Student: The target is a type II toxin-antitoxin system HicB family antitoxin from Fructobacillus.

Target sequence: MKYMYYATLYPDCDCIGVNFHDFPNVNTLGKDKIEATKMAKDALKGYLLAAEDNRIQLPERTNATDIQTKNGESLLAVVADTSLVLANKKKAVKPSNCCLL

Starting binder sequence: FSVREFRRNDGITFKILDKNGRPVAYANVNRDTLSVNIPLEPYVKSREEKAAIVERAIELLSPIIEASGDEKKIRRAYRILRRSRRNILQ

A model of the two together, with the target as the first chain:
């Protein structure tokens, strides 16, 4: 399924921070805007895959005009596609915890 | 907390459950980029409970992050986790 949400890219010391207005607990960073964009796509897709698997209700996308940005910040439309070819029966249940690496 | 692990081609999700079996968070890691995030369920309001969940999530993610052997990605992943912890506990 295809989704789009806006990310804010902002300077953060020696890197570019990323947050999502609609997902306050989803954040990432990159060394520059190119890496930050890649990291934003990965972070959004990972959350959306987990949300679909667990039937989490997703917020409506906040319009770009309703998202406040400061000088030096950029707004980015991030598209994530959770369409995977039939990943059914790939559910793993672990009997033990942190030692399975 | 109890934990359920879901492995996919692109990464791993740890579903974190409280002692009643209710989901409280999802700790996600991408296998290739080591992109990490820890979304909490919205009903979790207590700062003490949030802190415990975040520490459990980091404990679960750390072996995966370090197994990559890529020092730059590992440092970036831990910087992301420290920032996530700060934001969650605000």

All structures and outcomes here are predicted from models of the binder and target together, rather than measured. How does the binder substitution F6T fare?

Tutor: F6T outperforms the starting design in silico. The phenylalanine, in the binder's first strand, has no stable contact with the target, while threonine grazes target D53. A small polar side chain may suit the neighborhood of that acid better than an aromatic ring, though so faint a contact explains little. This variant becomes the running best.

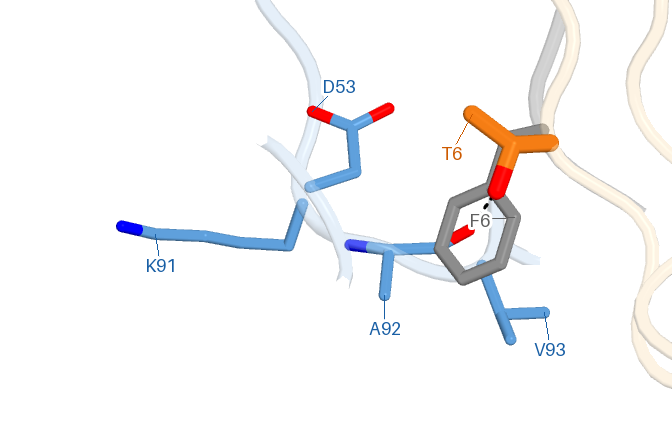
F6T is shown with target D53, K91, A92 and V93, with the old side chain in gray, the new one in orange and target residues in blue. Here and below, any dashes link polar atoms that lie close in one sampled model; some don't hold up in repeat predictions, and the text doesn't count them.

Student: What happens with I80W?

Tutor: It underperforms the running best by a wide margin in silico. Binder I80, in the second helix, rests against target T28 and L29. With tryptophan there, no reliable binding pose emerges. A plausible reading is that the large indole cannot reproduce the fit of a branched aliphatic side chain. I80 stays.

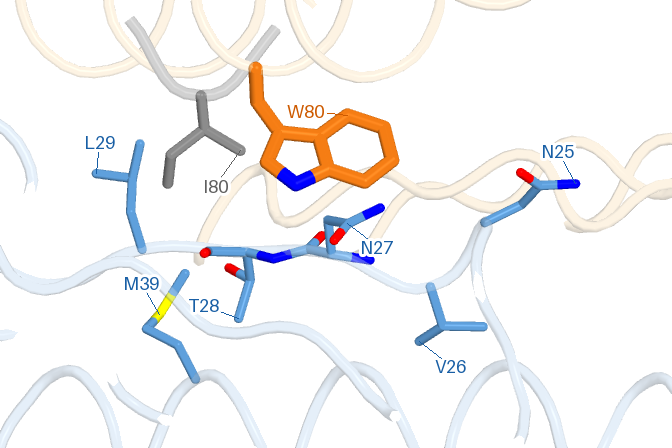
I80W is shown with target N27, T28, L29 and M39.

Student: And R79Y, in the same helix?

Tutor: R79Y heavily underperforms in silico. The arginine forms a salt bridge with target D14 and lies against target C15 and L29, using both its charged tip and its long stem. The tyrosine variant cannot be placed on the target with confidence. Losing the positive charge beside an acidic target loop may be responsible, and R79 is retained.

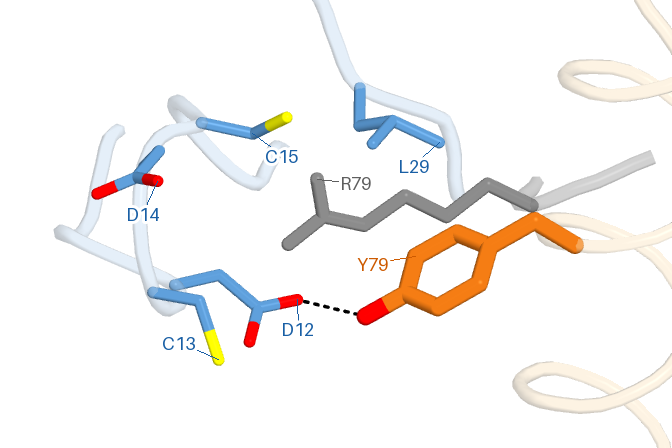
R79Y appears beside target D12, D14, C15 and L29.

Student: What does T6Y do?

Tutor: In silico, it underperforms the running best severely. Threonine's light touch on target D53 gives way to a complex with no dependable pose. Both aromatic residues at this strand position do worse than threonine, which suggests a preference for something small, although the contacts don't explain why tyrosine is so disruptive. T6 remains.

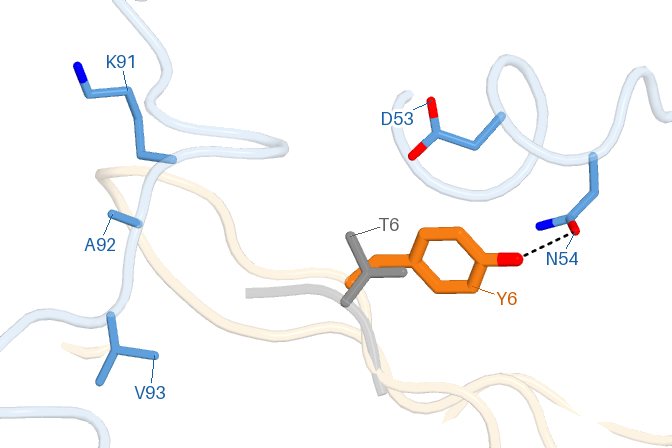
T6Y is drawn with target D53, N54, K91, A92 and V93.

Student: How about P39D?

Tutor: This variant outperforms the running best in silico. Proline, in the binder's fourth strand, leans on target Y47. Aspartate sits against both target N25 and Y47 and hydrogen-bonds to them, while binder N37 loses its hydrogen bond to the backbone of target A43. A carboxylate can accept bonds from an amide and a phenol, as proline's ring cannot, and that probably outweighs the loss. P39D is carried forward with F6T.

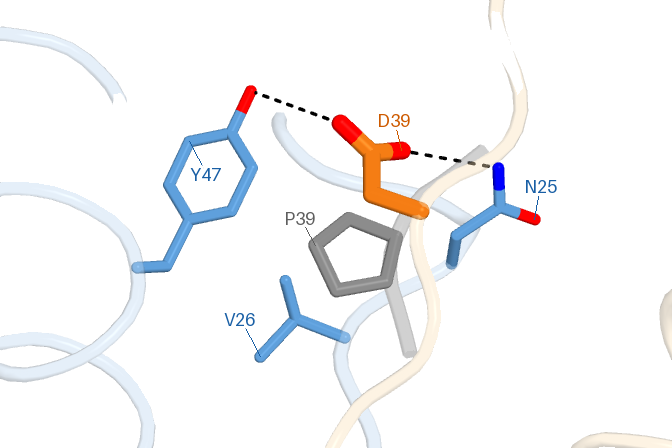
P39D is shown with target N25, V26 and Y47.

Student: What about its neighbor, with I38Y?

Tutor: I38Y underperforms in silico. Isoleucine and tyrosine alike only brush target N25 from the fourth strand, so the ring adds bulk without finding a partner. Elsewhere, binder R79 gains a hydrogen bond to the backbone of target D12. These contacts don't account for the decline. The running best keeps I38.

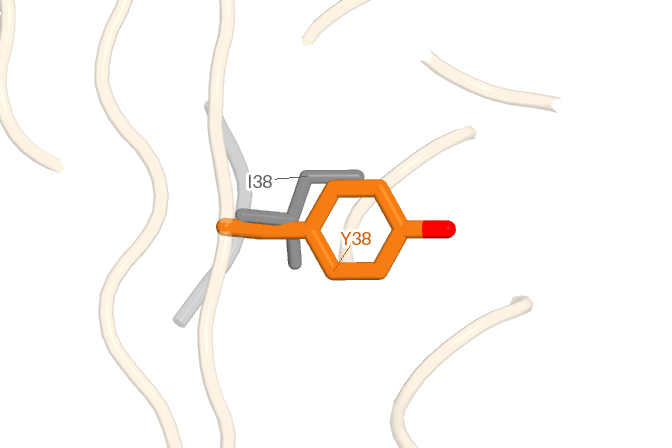
I38Y is shown with no target residue near enough to be drawn.

Student: Where does I88Y land?

Tutor: About level with the running best in silico. Isoleucine, near the end of the binder's second helix, hardly reaches target N25, whereas tyrosine lies against it and forms a hydrogen bond. Binder D10 also gains a salt bridge with target K45. In exchange, binder D39 loses its packing on target N25 and its bond to target Y47, and binder S84 loses its bond to target N27. Gains and losses seem to cancel, and the substitution is not kept.

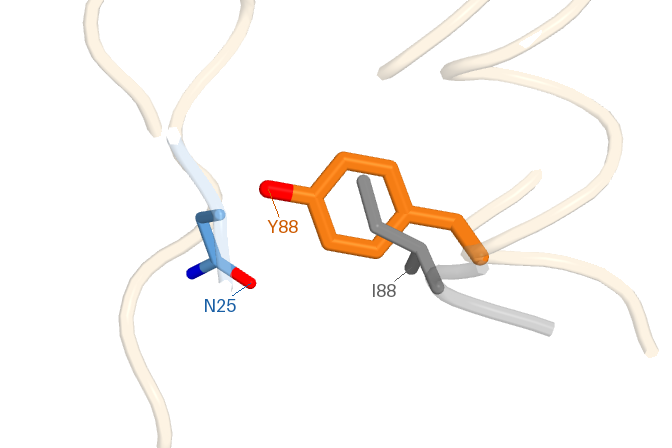
I88Y appears next to target N25.

Student: What is the result for N87E?

Tutor: The variant underperforms the running best in silico. Asparagine in the second helix has a glancing contact with target N27, and glutamate has no lasting contact at all. Adding a charge with no partner may be unhelpful, but the evidence from such a slight contact is thin. N87 stays.

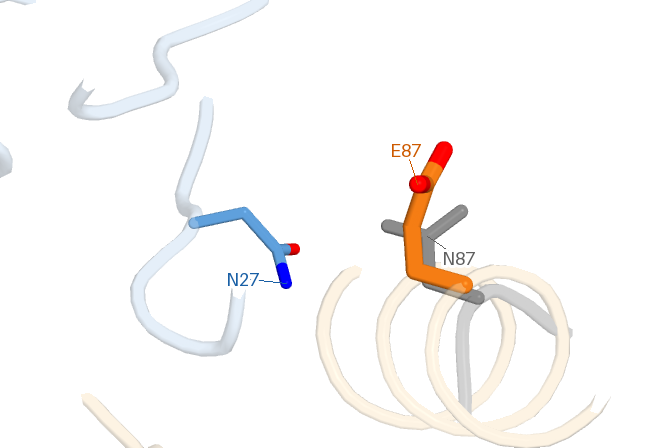
N87E is drawn with target N27.

Student: How does I80H compare?

Tutor: It underperforms drastically in silico. Isoleucine's packing against target T28 and L29 is replaced by an uncertain pose. Histidine is flat and polar, and presumably a poor match for a patch built around a leucine side chain. The substitution is dropped.

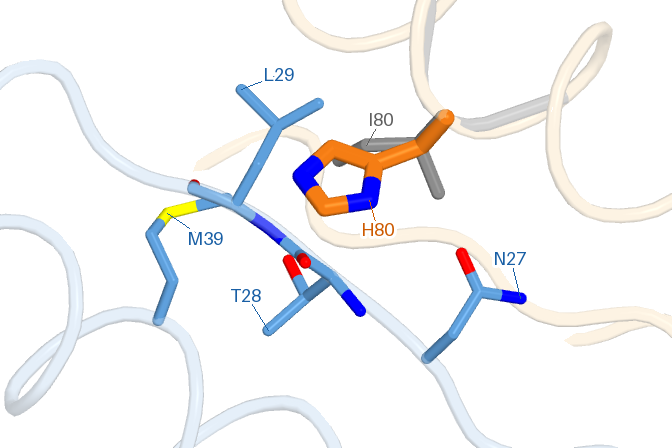
I80H is shown with target N27, T28, L29 and M39, with the variant superimposed on the earlier design's pose.

Student: And I80A?

Tutor: Alanine also underperforms by a large margin in silico, again without a trustworthy pose. Its methyl group is probably too short to reach target T28 and L29 as isoleucine does. Since larger, more polar and smaller replacements all fare badly, this position appears to need both hydrophobicity and a particular size. I80 is kept.

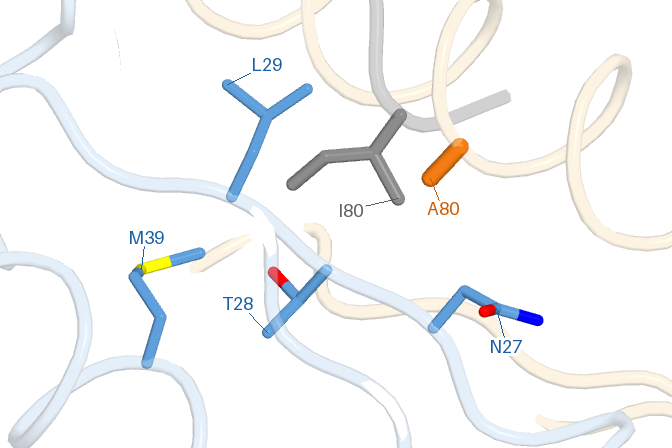
I80A appears with target N27, T28, L29 and M39.

Student: What comes of D39G?

Tutor: D39G greatly underperforms the running best in silico. Aspartate's hydrogen bonds and packing with target N25 and Y47 disappear, leaving only a faint touch on N25. Binder N37 regains its bond to the backbone of target A43, evidently without compensating. Glycine lacks even the Y47 contact that proline offers, and its flexibility may loosen the strand. D39 remains.

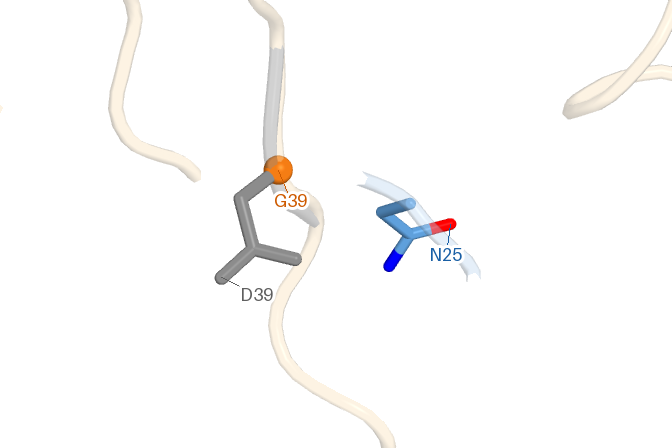
D39G is shown with target N25, with the old binder superimposed on the new pose.

Student: How does N9G do?

Tutor: It outperforms the running best in silico. Asparagine in this binder loop has no consistent target contact, while glycine just reaches target V85 and L86. Binder R8 also gains a hydrogen bond to the backbone of target T82, and binder N37 settles against target V26. Glycine allows backbone angles that other residues find difficult, so it may let the loop turn in a way that positions R8 better. N9G joins F6T and P39D.

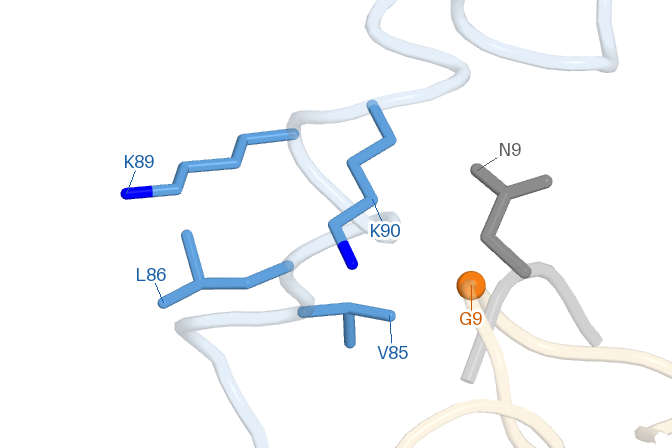
N9G is drawn with target V85, L86, K89 and K90.

Student: What about T33Y?

Tutor: In silico, T33Y underperforms. The threonine, in a binder loop, both touches target D42 and hydrogen-bonds to it; tyrosine keeps only the packing. Binder N30 and S35 pick up bonds to D42, but binder R8 loses its bond to target T82, and binder K15 and N37 no longer pack against target N54 and V26, respectively. A short side chain seems to put its hydroxyl at a suitable distance, whereas the long ring may shift the wider interface. T33 is retained.

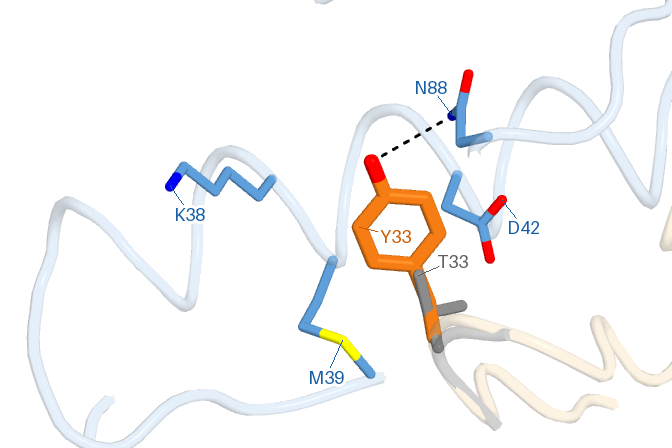
T33Y appears with target K38, M39, D42 and N88.

Student: What is the outcome for D10N?

Tutor: It roughly ties with the running best in silico. The loop aspartate skims target L86 and A87, and asparagine makes no steady contact. Binder R8 loses its bond to the backbone of target T82, and binder K15 lets go of target N54. That suggests neither the negative charge nor those contacts are decisive here. The running best keeps D10.

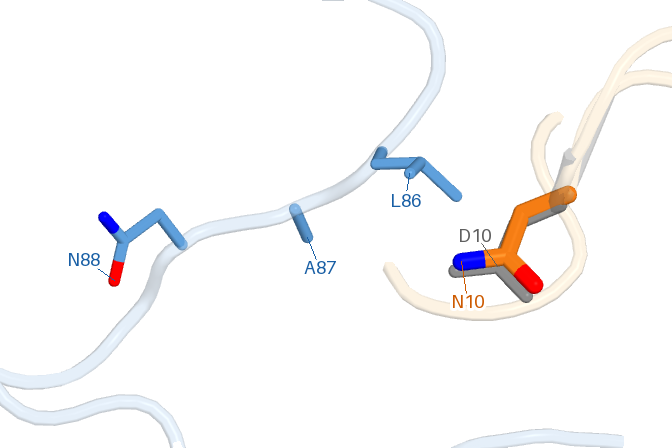
D10N is shown with target L86, A87 and N88.

Student: And N28E?

Tutor: N28E underperforms the running best in silico. Asparagine in the binder's third strand lies against target G46. The longer glutamate instead hydrogen-bonds to the backbone of target Y47 and touches target A50. Meanwhile, binder R8 loses its bond to target T82, and binder D39 its packing against target N25. Holding a charge against this uncharged stretch of target helix may cost more than the new bond returns. N28 stays.

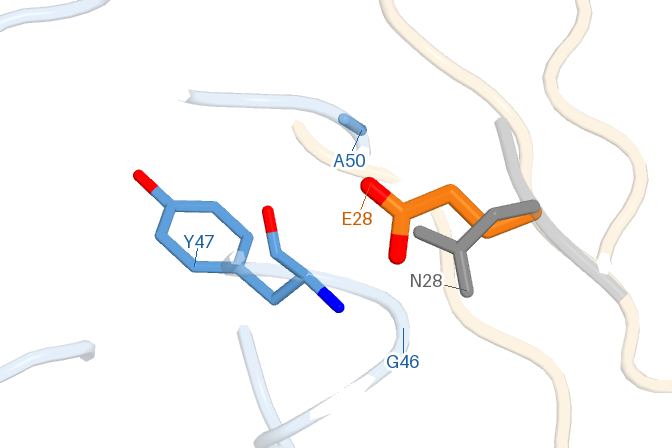
N28E is drawn with target G46, Y47 and A50.

Student: How does K72Y fare?

Tutor: The tyrosine variant outperforms the running best in silico. Lysine in the second helix has no persistent target contact, while tyrosine rests on target E35 and hydrogen-bonds to it. Lysine might look like the natural partner for a glutamate, but a more rigid ring may offer a packing surface and hold its donor in place better. Binder K15 loses its bond and packing with target N54, apparently an affordable loss. K72Y is carried forward.

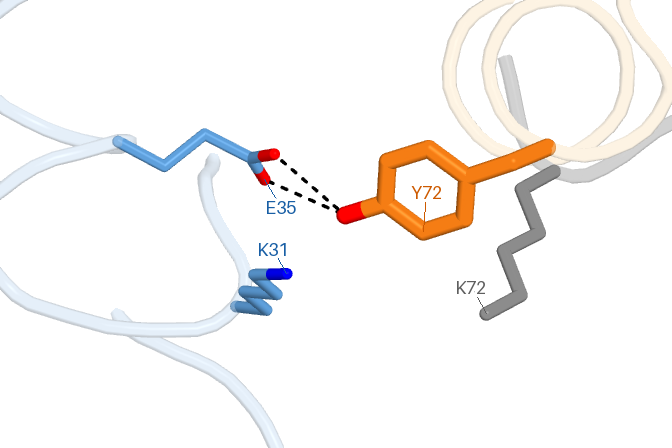
K72Y appears with target K31 and E35.

Student: What does R8H do?

Tutor: It performs about the same as the running best in silico. Arginine in the first strand lies along target L49 and D53, forms salt bridges with target E52 and D53, and bonds to the backbone of target T82. Histidine keeps the packing and trades those polar contacts for a hydrogen bond to D53. Elsewhere, binder K15 regains target N54 and binder N28 packs against target G46, while binder D10 loses a bond to the backbone of target N88. The shared packing may matter more than the charge, or the other shifts may compensate. R8 is kept.

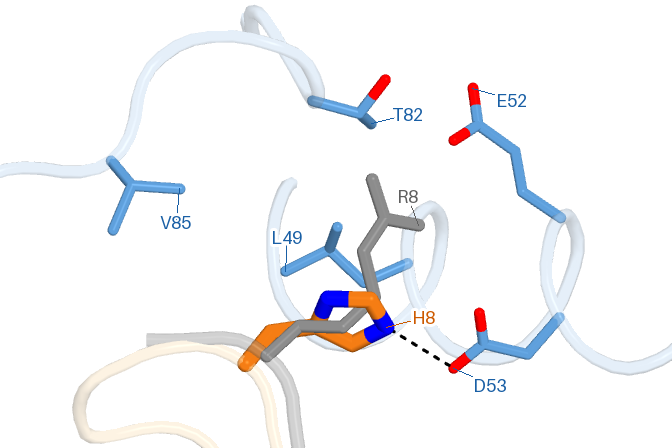
R8H is shown with target L49, E52, D53, T82 and V85.

Student: Which design is best overall?

Tutor: The F6T/N9G/P39D/K72Y variant. It far outperforms the starting design in silico, and its interface is predicted with confidence.

Final sequence: FSVRETRRGDGITFKILDKNGRPVAYANVNRDTLSVNIDLEPYVKSREEKAAIVERAIELLSPIIEASGDEYKIRRAYRILRRSRRNILQ

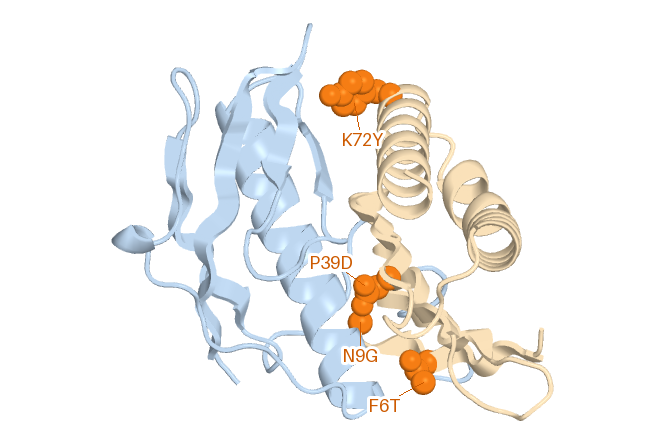
The whole final complex is shown with the target in pale blue, the binder in pale orange and the side chains that differ from the start as orange spheres.

Student: So what does this target want from a binder?

Tutor: The predictions favor a second helix that covers target L29 and pairs with the acids around it. Binder position 80 does best with a medium-sized, branched hydrophobic side chain. Around it, binder R76, R79 and R83 all touch L29 and form salt bridges with target E35, D14 and D12, respectively, though only R79 is probed by substitution. Binder Y72 adds a ring and a hydroxyl against target E35.

Away from that helix, the models favor short polar side chains with well-placed partners: binder D39 at target N25 and Y47, and binder T33 at target D42. They also prefer threonine at binder position 6 and glycine at 9, while position 8 accepts either arginine or histidine against target L49 and D53.

The predictions argue most strongly against changing the size or polarity of binder I80, putting tyrosine at 6 or 79, or removing the side chain at 39. They also disfavor tyrosine at 33 or 38 and glutamate at 28 or 87. A new hydrogen bond alone does not ensure better predicted binding, so each should be weighed against the contacts lost elsewhere.